Scientist: The target is a cupin type-2 domain-containing protein from Pseudomonadota, and the binder is a 77-residue minibinder.

Target sequence: MARTRVVRNGEGAVVAPWRVKSSGDLSDGRFDLMVGEVPYRSGPPLHRHEDQEDTFYVLEGVLTVQGDDEIFEAGPGDFVTFPPGVAHTFDNLEPGQPPVRVLNIMTPGGYDRAIAAFNELGAQMADLAKAQAVGKRFKVEIVGPPIHEKLG

Starting binder: DKEKLLKILDKALMKEKNPIIHIDLGYLYNDVAADENYTLDDIIDYLEDYKEENKDDPDKVEEIDDLIEEIKKEAKK

The predicted pose of the binder on its target:
């Protein structure tokens, strides 16, 4: 029987750097909702999702984002969505800016497990074949470097 | 010199491939940038504590040790 759920501020499982407020397991596959921070030059590699739409709502700070070949900034209150198949990533590229606070929503859910798997891979993320093998399990393809490596 | 410390951390950020260490190193950069009194010894102390927090993960301990040694090497240049 479905019931109302409340996850309070500061509560929720941590899958670094995200605090999970909802996930595929919690929402019967419908969505993930995660809140996190993006410290300086901590953004992930350029990637795409086969089936998921990846969305960001900026809570605080200025996030640099990339969708396909377009790079732009998003500030507080801005909403950015990346449909399935769009190569994308994000970063904090302003020296001296505190960590950018963002809300991430994935539809359908399940990407929290992908993040956990990539985190467990650790330094082996440098081995593209191993990183791609993990991504394939979750229908995620790594297609390029993080923005900070491209612009830095 | 704070500017030198930030350059050292920036080089480390460009090389780090472990996603968790990368994120935590980014936070360290932000802390150093925000604190006018942060020193190289403070950075090393932080990373040694970070290593101790992760002592049950031998691969991660080795990765953190490599990071510490790289930072010390860069600081001597």
């Amino acid at each position: 029987m479905a019931r109302t759920r409340v996850v309070r501020n500061g509560e929720g499982a941590v899958v670094a750097p995200w605090r999970v407020k909802s996930s595929g397991d919690l929402s019967d596959g419908r969505f993930d909702l995660m809140v996190g921070e993006v410290p300086y030059r901590s953004g992930p590699p350029l990637h795409r999702h086969e089936d998921q739409e990846d969305t960001f709502y900026v809570l605080e700070g200025v996030l640099t984002v990339q969708g396909d070949d377009e790079i732009f900034e998003a500030g507080p209150g801005d909403f950015v969505t990346f449909p399935p198949g769009v190569a994308h990533t994000f970063d904090n590229l302003e020296p001296g800016q505190p960590p950018v606070r963002v809300l991430n929503i994935m539809t359908p859910g399940g990407y929290d497990r992908a993040i956990a798997a990539f985190n467990e891979l650790g330094a082996q993320m440098a081995d593209l074949a191993k990183a791609q093998a993990v991504g394939k399990r979750f229908k995620v393809e790594i297609v390029g470097p993080p923005i900070h490596e491209k612009l830095g | 010199d704070k500017e030198k410390l930030l350059k050292i951390l920036d080089k480390a950020l460009m090389k780090e491939k472990n996603p968790i260490i990368h994120i935590d190193l980014g936070y360290l950069y932000n802390d150093v940038a925000a604190d006018e009194n942060y020193t190289l010894d403070d950075i090393i102390d932080y990373l040694e504590d970070y290593k101790e927090e992760n002592k049950d993960d031998p691969d991660k301990v080795e990765e953190i040790d490599d990071l510490i040694e790289e930072i010390k090497k860069e600081a001597k240049k």

How does the starting design sit on the target?

Colleague: Mostly through its first two helices and the loop between them. From helix 1, Asp10 and Leu13 meet the target loop carrying Tyr40 and Arg41, while Met14 lies by the target's His148. The binder's Lys17 and Asn18, in the connecting loop, reach the target's Ala126 and Gly122. Helix 2 runs from the target's Asn119 past Pro39 to Gln97. These structures and all effects on binding are computed estimates, with no experiment behind them.

Scientist: The first trial is Lys2Asn, in helix 1. What does it do?

Colleague: It is predicted to be neutral. Neither side chain makes a lasting contact with the target, so the starting design remains the current lead.

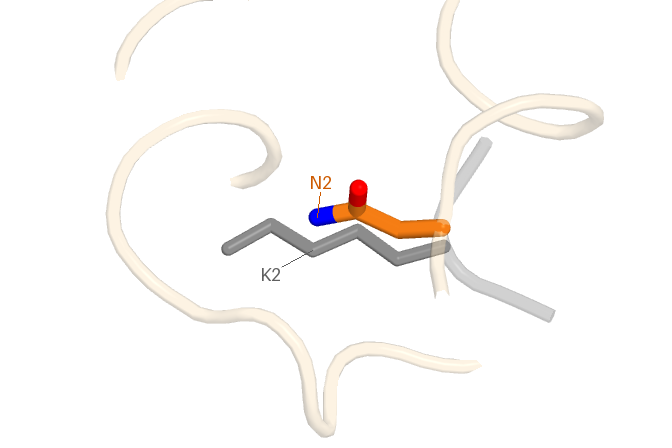
Lys2Asn, with the old side chain gray and the new one orange; target residues, blue in close-ups, are too distant to appear here. Dashes in these pictures mark polar contacts in a single prediction; the text follows the consensus of the predictions, so the two can differ.

Scientist: What about Met14Lys, further along that helix?

Colleague: That gives a predicted loss. Methionine rests against the target's His148, Glu149 and Gly152. Lysine hydrogen-bonds to the Gly152 backbone, but gives up that packing and brings a positive charge near the target's Arg41. Either could account for the cost.

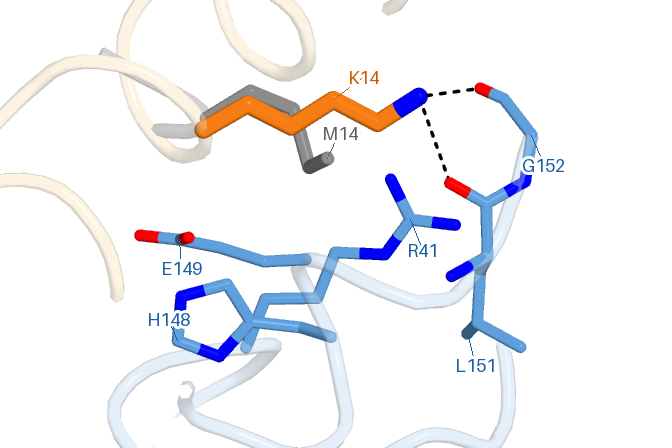
Met14Lys beside the target's Arg41, His148, Glu149 and Gly152.

Scientist: And Gly26Ala, in helix 2?

Colleague: It is predicted to be strongly deleterious. Glycine only grazes the target's Pro39 and Tyr40, and the alanine variant cannot be placed reliably. There may be no room for even a methyl group, though that is an inference.

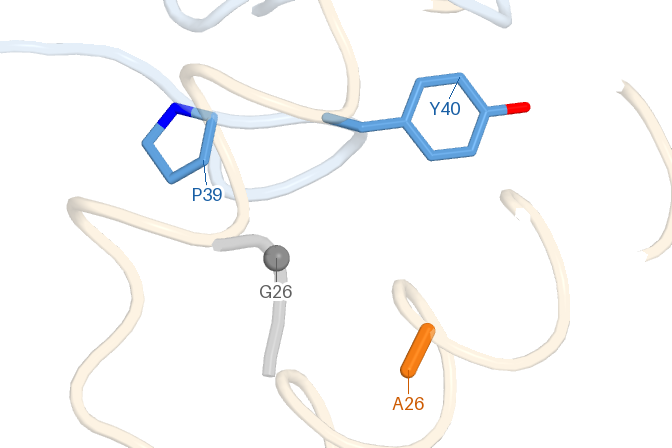
Gly26Ala, overlaid on the earlier design's pose, with the target's Pro39 and Tyr40.

Scientist: How does Ile23Tyr, in the same helix, fare?

Colleague: The result is a predicted loss. Tyrosine keeps isoleucine's contacts with the target's Pro17 and Pro39, and also reaches Glu37, hydrogen-bonding to its backbone. The added contacts don't explain the loss; perhaps the larger ring fits awkwardly.

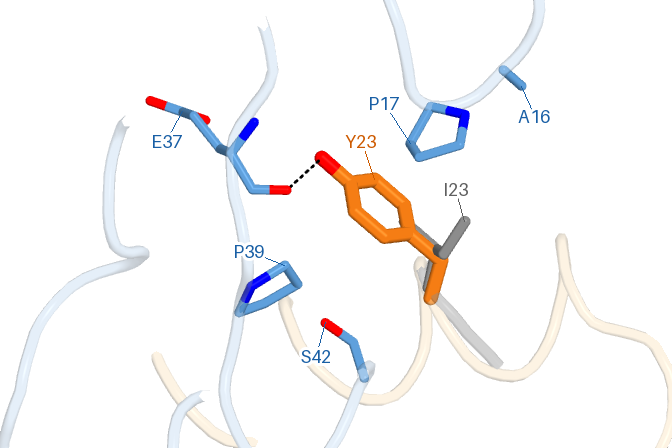
Ile23Tyr near the target's Pro17, Glu37 and Pro39.

Scientist: What happens with Ile20Lys, a turn earlier?

Colleague: A large predicted loss. Isoleucine lies against the target's Asn119, and lysine touches both that residue and Ala16. Neither offers a countercharge, so lysine may pay for being partly shielded from water, or simply match the surface less well.

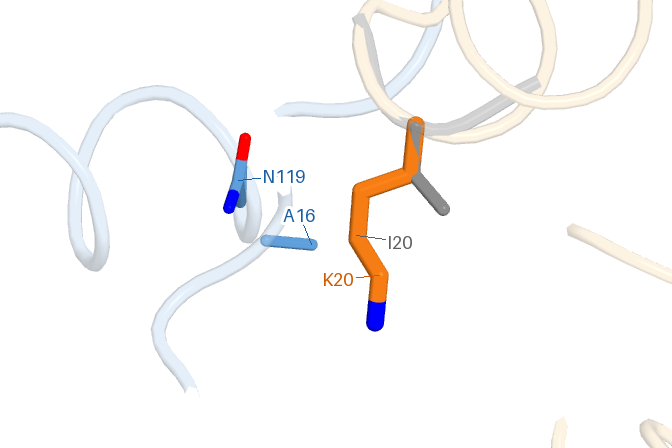
Ile20Lys with the target's Ala16 and Asn119.

Scientist: And Pro19His, at the start of helix 2?

Colleague: This change is predicted to be neutral. Proline contacts the target's Gly122 and Met125. Histidine keeps Met125, hydrogen-bonds to the target's Asn119 and makes a backbone hydrogen bond with Gly122. Elsewhere, binder Tyr29 gains contact with target Pro95, but binder Lys17 loses its salt bridge to target Glu149, and binder Glu63 leaves target Ala123. These shifts may cancel, and the change is not kept.

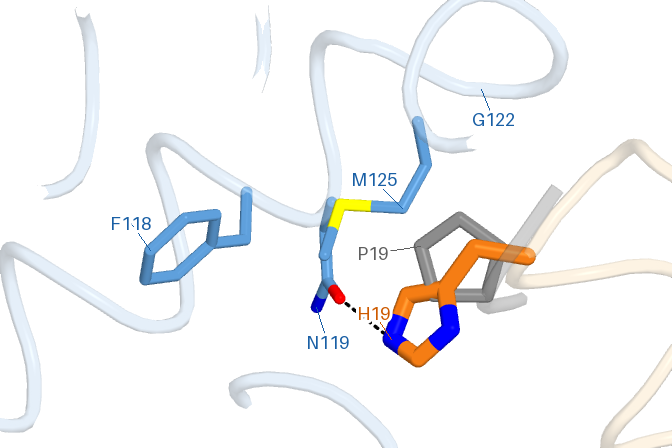
Pro19His among the target's Phe118, Asn119, Gly122 and Met125.

Scientist: What does Tyr29Arg do, later in helix 2?

Colleague: It brings a large predicted loss. Arginine still touches the target's Tyr40, as tyrosine does, but the binder's Leu13 loses its contact there. A flexible, charged chain seems a poor substitute for an aromatic ring at this spot.

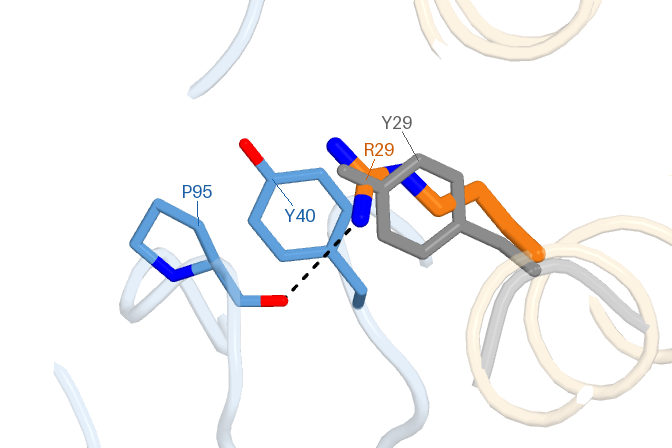
Tyr29Arg beside the target's Tyr40 and Pro95.

Scientist: How about Asn18Asp, in the connecting loop?

Colleague: That is predicted to be beneficial. Asparagine touches the target's Gly122; aspartate also contacts Ala123 and hydrogen-bonds to its backbone, while the binder's Glu63 loses contact with that alanine. A carboxylate is a good acceptor for a backbone NH, which may explain the gain. This variant becomes the current lead.

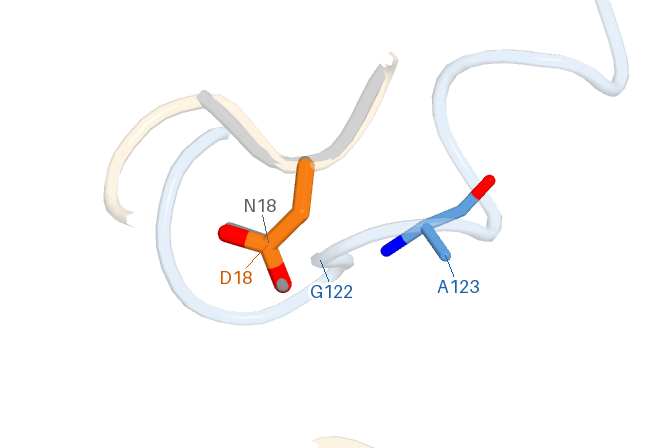
Asn18Asp with the target's Gly122 and Ala123.

Scientist: With Asp18 carried forward, what does Ile23Val do?

Colleague: The prediction is neutral, so isoleucine stays. Valine is a carbon shorter but still meets the target's Pro17 and Pro39. Given the tyrosine result, a compact, branched hydrophobic residue seems sufficient for these prolines.

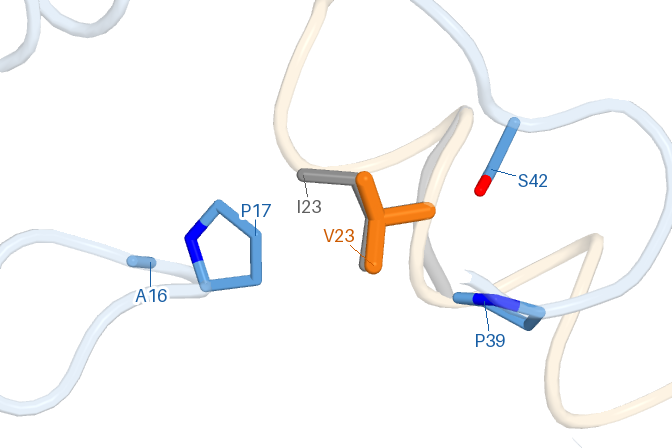
Ile23Val near the target's Ala16, Pro17, Pro39 and Ser42.

Scientist: And Pro19Tyr?

Colleague: It comes out as a predicted loss. Tyrosine trades proline's contacts with the target's Gly122 and Met125 for Asn119, while binder His22 gains contact with target Ser42. The neutral histidine variant keeps both Gly122 and Met125, which suggests that losing them matters more than losing proline itself.

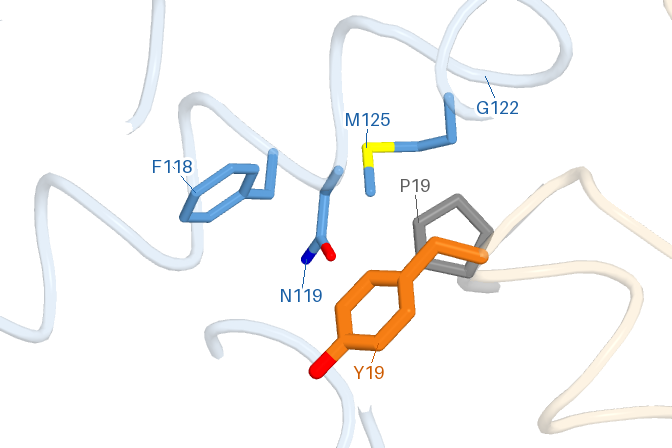
Pro19Tyr among the target's Phe118, Asn119, Gly122 and Met125.

Scientist: What comes of Tyr29Lys?

Colleague: It is predicted to be strongly deleterious. The ring that lies against the target's Tyr40 is gone, and no dependable binding arrangement emerges, so lysine's contacts are unknown. As with arginine, a long cationic chain appears unsuitable.

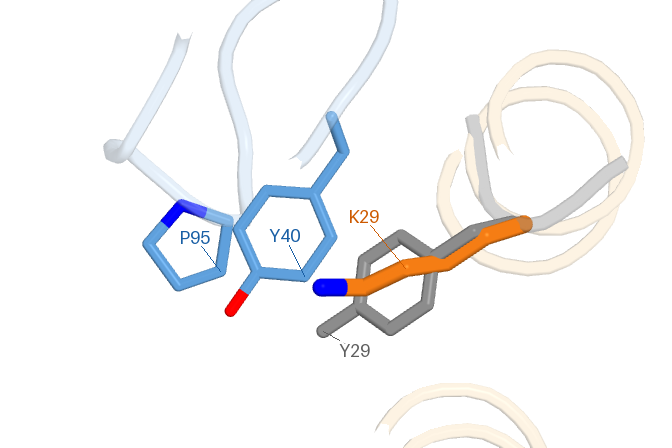
Tyr29Lys, overlaid on the earlier design's pose, with the target's Tyr40 and Pro95.

Scientist: How does Gly26Ala fare now that the binder carries Asp18?

Colleague: Again there is a large predicted loss. Glycine just skims the target's Pro39 and Tyr40, and with alanine the binder's placement is uncertain. Glycine's value may lie in letting helix 2 approach that loop closely.

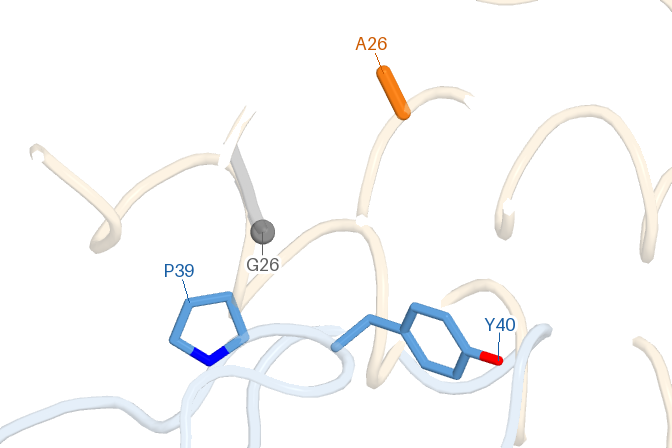
Gly26Ala, superimposed on the earlier design's pose, near the target's Pro39 and Tyr40.

Scientist: What about Leu13Val, in helix 1?

Colleague: That gives a predicted gain. In the current lead, leucine contacts the target's Tyr40, whereas valine meets Arg41. The binder's Asp10 shifts its packing from Arg41 to Tyr40 and hydrogen-bonds to that tyrosine, and binder His22 gains contact with target Ser42. The shorter side chain may let its neighbors settle more favorably. Val13 joins Asp18 in the current lead.

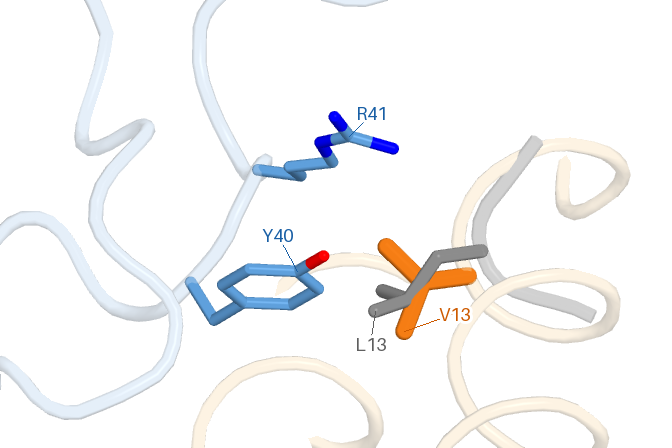
Leu13Val beside the target's Tyr40 and Arg41.

Scientist: On that design, what does Ile20Phe do?

Colleague: It is predicted to be strongly deleterious. Phenylalanine touches the target's Asn119 as isoleucine does, but the salt bridge between binder Lys17 and target Glu149 disappears. Since lysine is also costly here, the site may need isoleucine's compact shape, with hydrophobicity alone being insufficient.

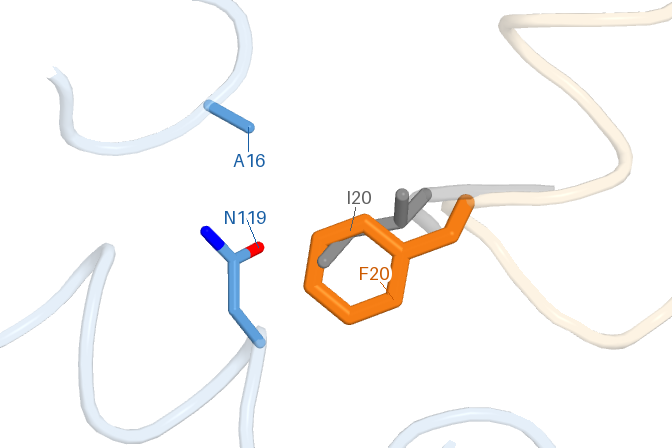
Ile20Phe with the target's Ala16 and Asn119.

Scientist: And Tyr29Arg on the current lead?

Colleague: The predicted loss is large here too. Tyrosine now contacts the target's Tyr40 and Pro95. Arginine keeps Tyr40 and hydrogen-bonds to the Pro95 backbone, but binder Asp10 loses its hydrogen bond to Tyr40, and binder Met14 parts from target His148. The ring may help hold helix 1 in position.

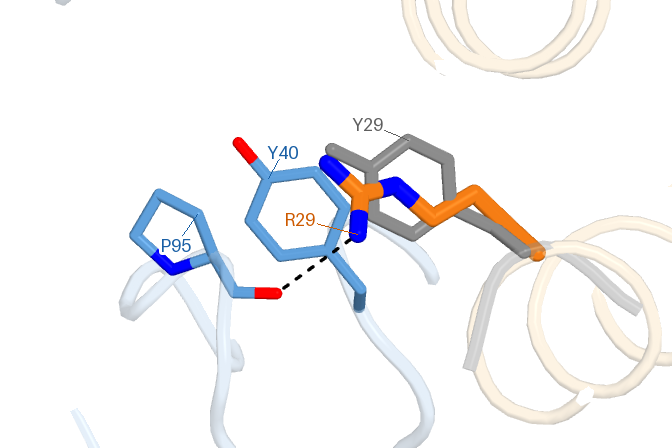
Tyr29Arg near the target's Tyr40 and Pro95.

Scientist: What happens next door, with Asn30Ser?

Colleague: That trial shows a large predicted loss. Asparagine hydrogen-bonds to the backbones of the target's Tyr40 and Gln97 and nestles against Pro39 and Pro99. Serine only brushes Tyr40, Gln97 and Pro99, and binder Tyr29 loses target Pro95. Serine is probably too short to bridge the two target loops.

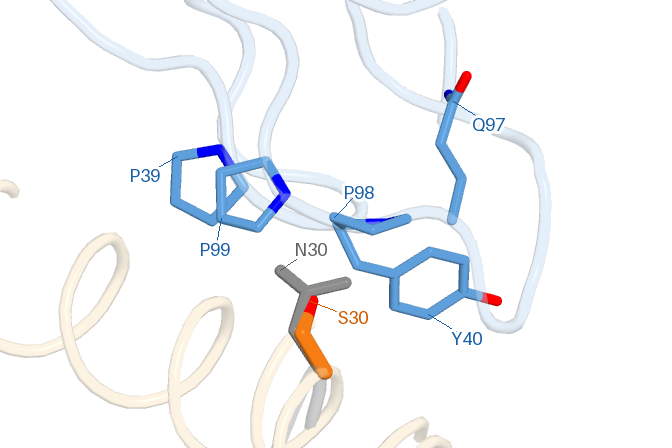
Asn30Ser among the target's Pro39, Tyr40, Gln97 and Pro99.

Scientist: Which design is best overall?

Colleague: The one carrying Leu13Val and Asn18Asp, which together give a large predicted gain over the start and a confidently modeled interface.

Final binder: DKEKLLKILDKAVMKEKDPIIHIDLGYLYNDVAADENYTLDDIIDYLEDYKEENKDDPDKVEEIDDLIEEIKKEAKK

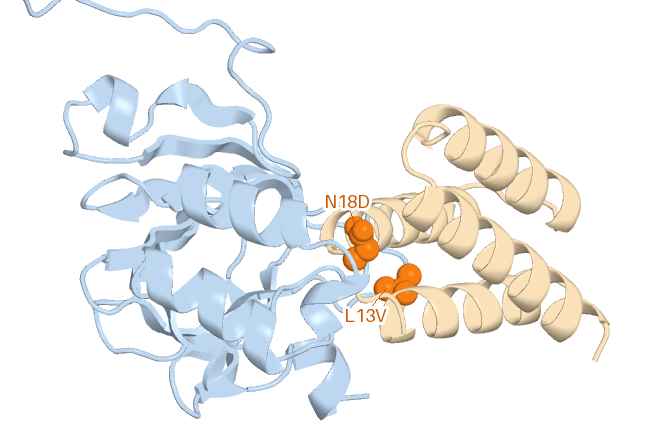
The final complex, with the target pale blue, the binder pale orange and the side chains changed by Leu13Val and Asn18Asp as orange spheres.

Scientist: So what does this target want from a binder?

Colleague: The predictions favor a helix lying close along the target's Pro39 to Ser42 loop. On the binder, that means glycine at 26, an aromatic tyrosine at 29, and asparagine at 30 to reach the backbones of two target loops. Compact, branched hydrophobic residues suit the earlier turns: isoleucine at 20, and isoleucine or valine at 23. Position 19 takes proline or histidine, both of which stay with the target's Gly122 and Met125. The binder's His22 and Tyr27 hydrogen-bond to the target's Arg41 backbone and Glu37, respectively, though no trial tests them.

Around that helix, the predictions favor valine at 13, methionine at 14 and aspartate at 18, alongside modeled salt bridges from binder Asp10 and Lys17 to target Arg41 and Glu149. They disfavor positive charge at binder positions 14, 20 and 29, bulky rings at 20 and 23, tyrosine at 19, shortening to serine at 30, and even a methyl group at 26.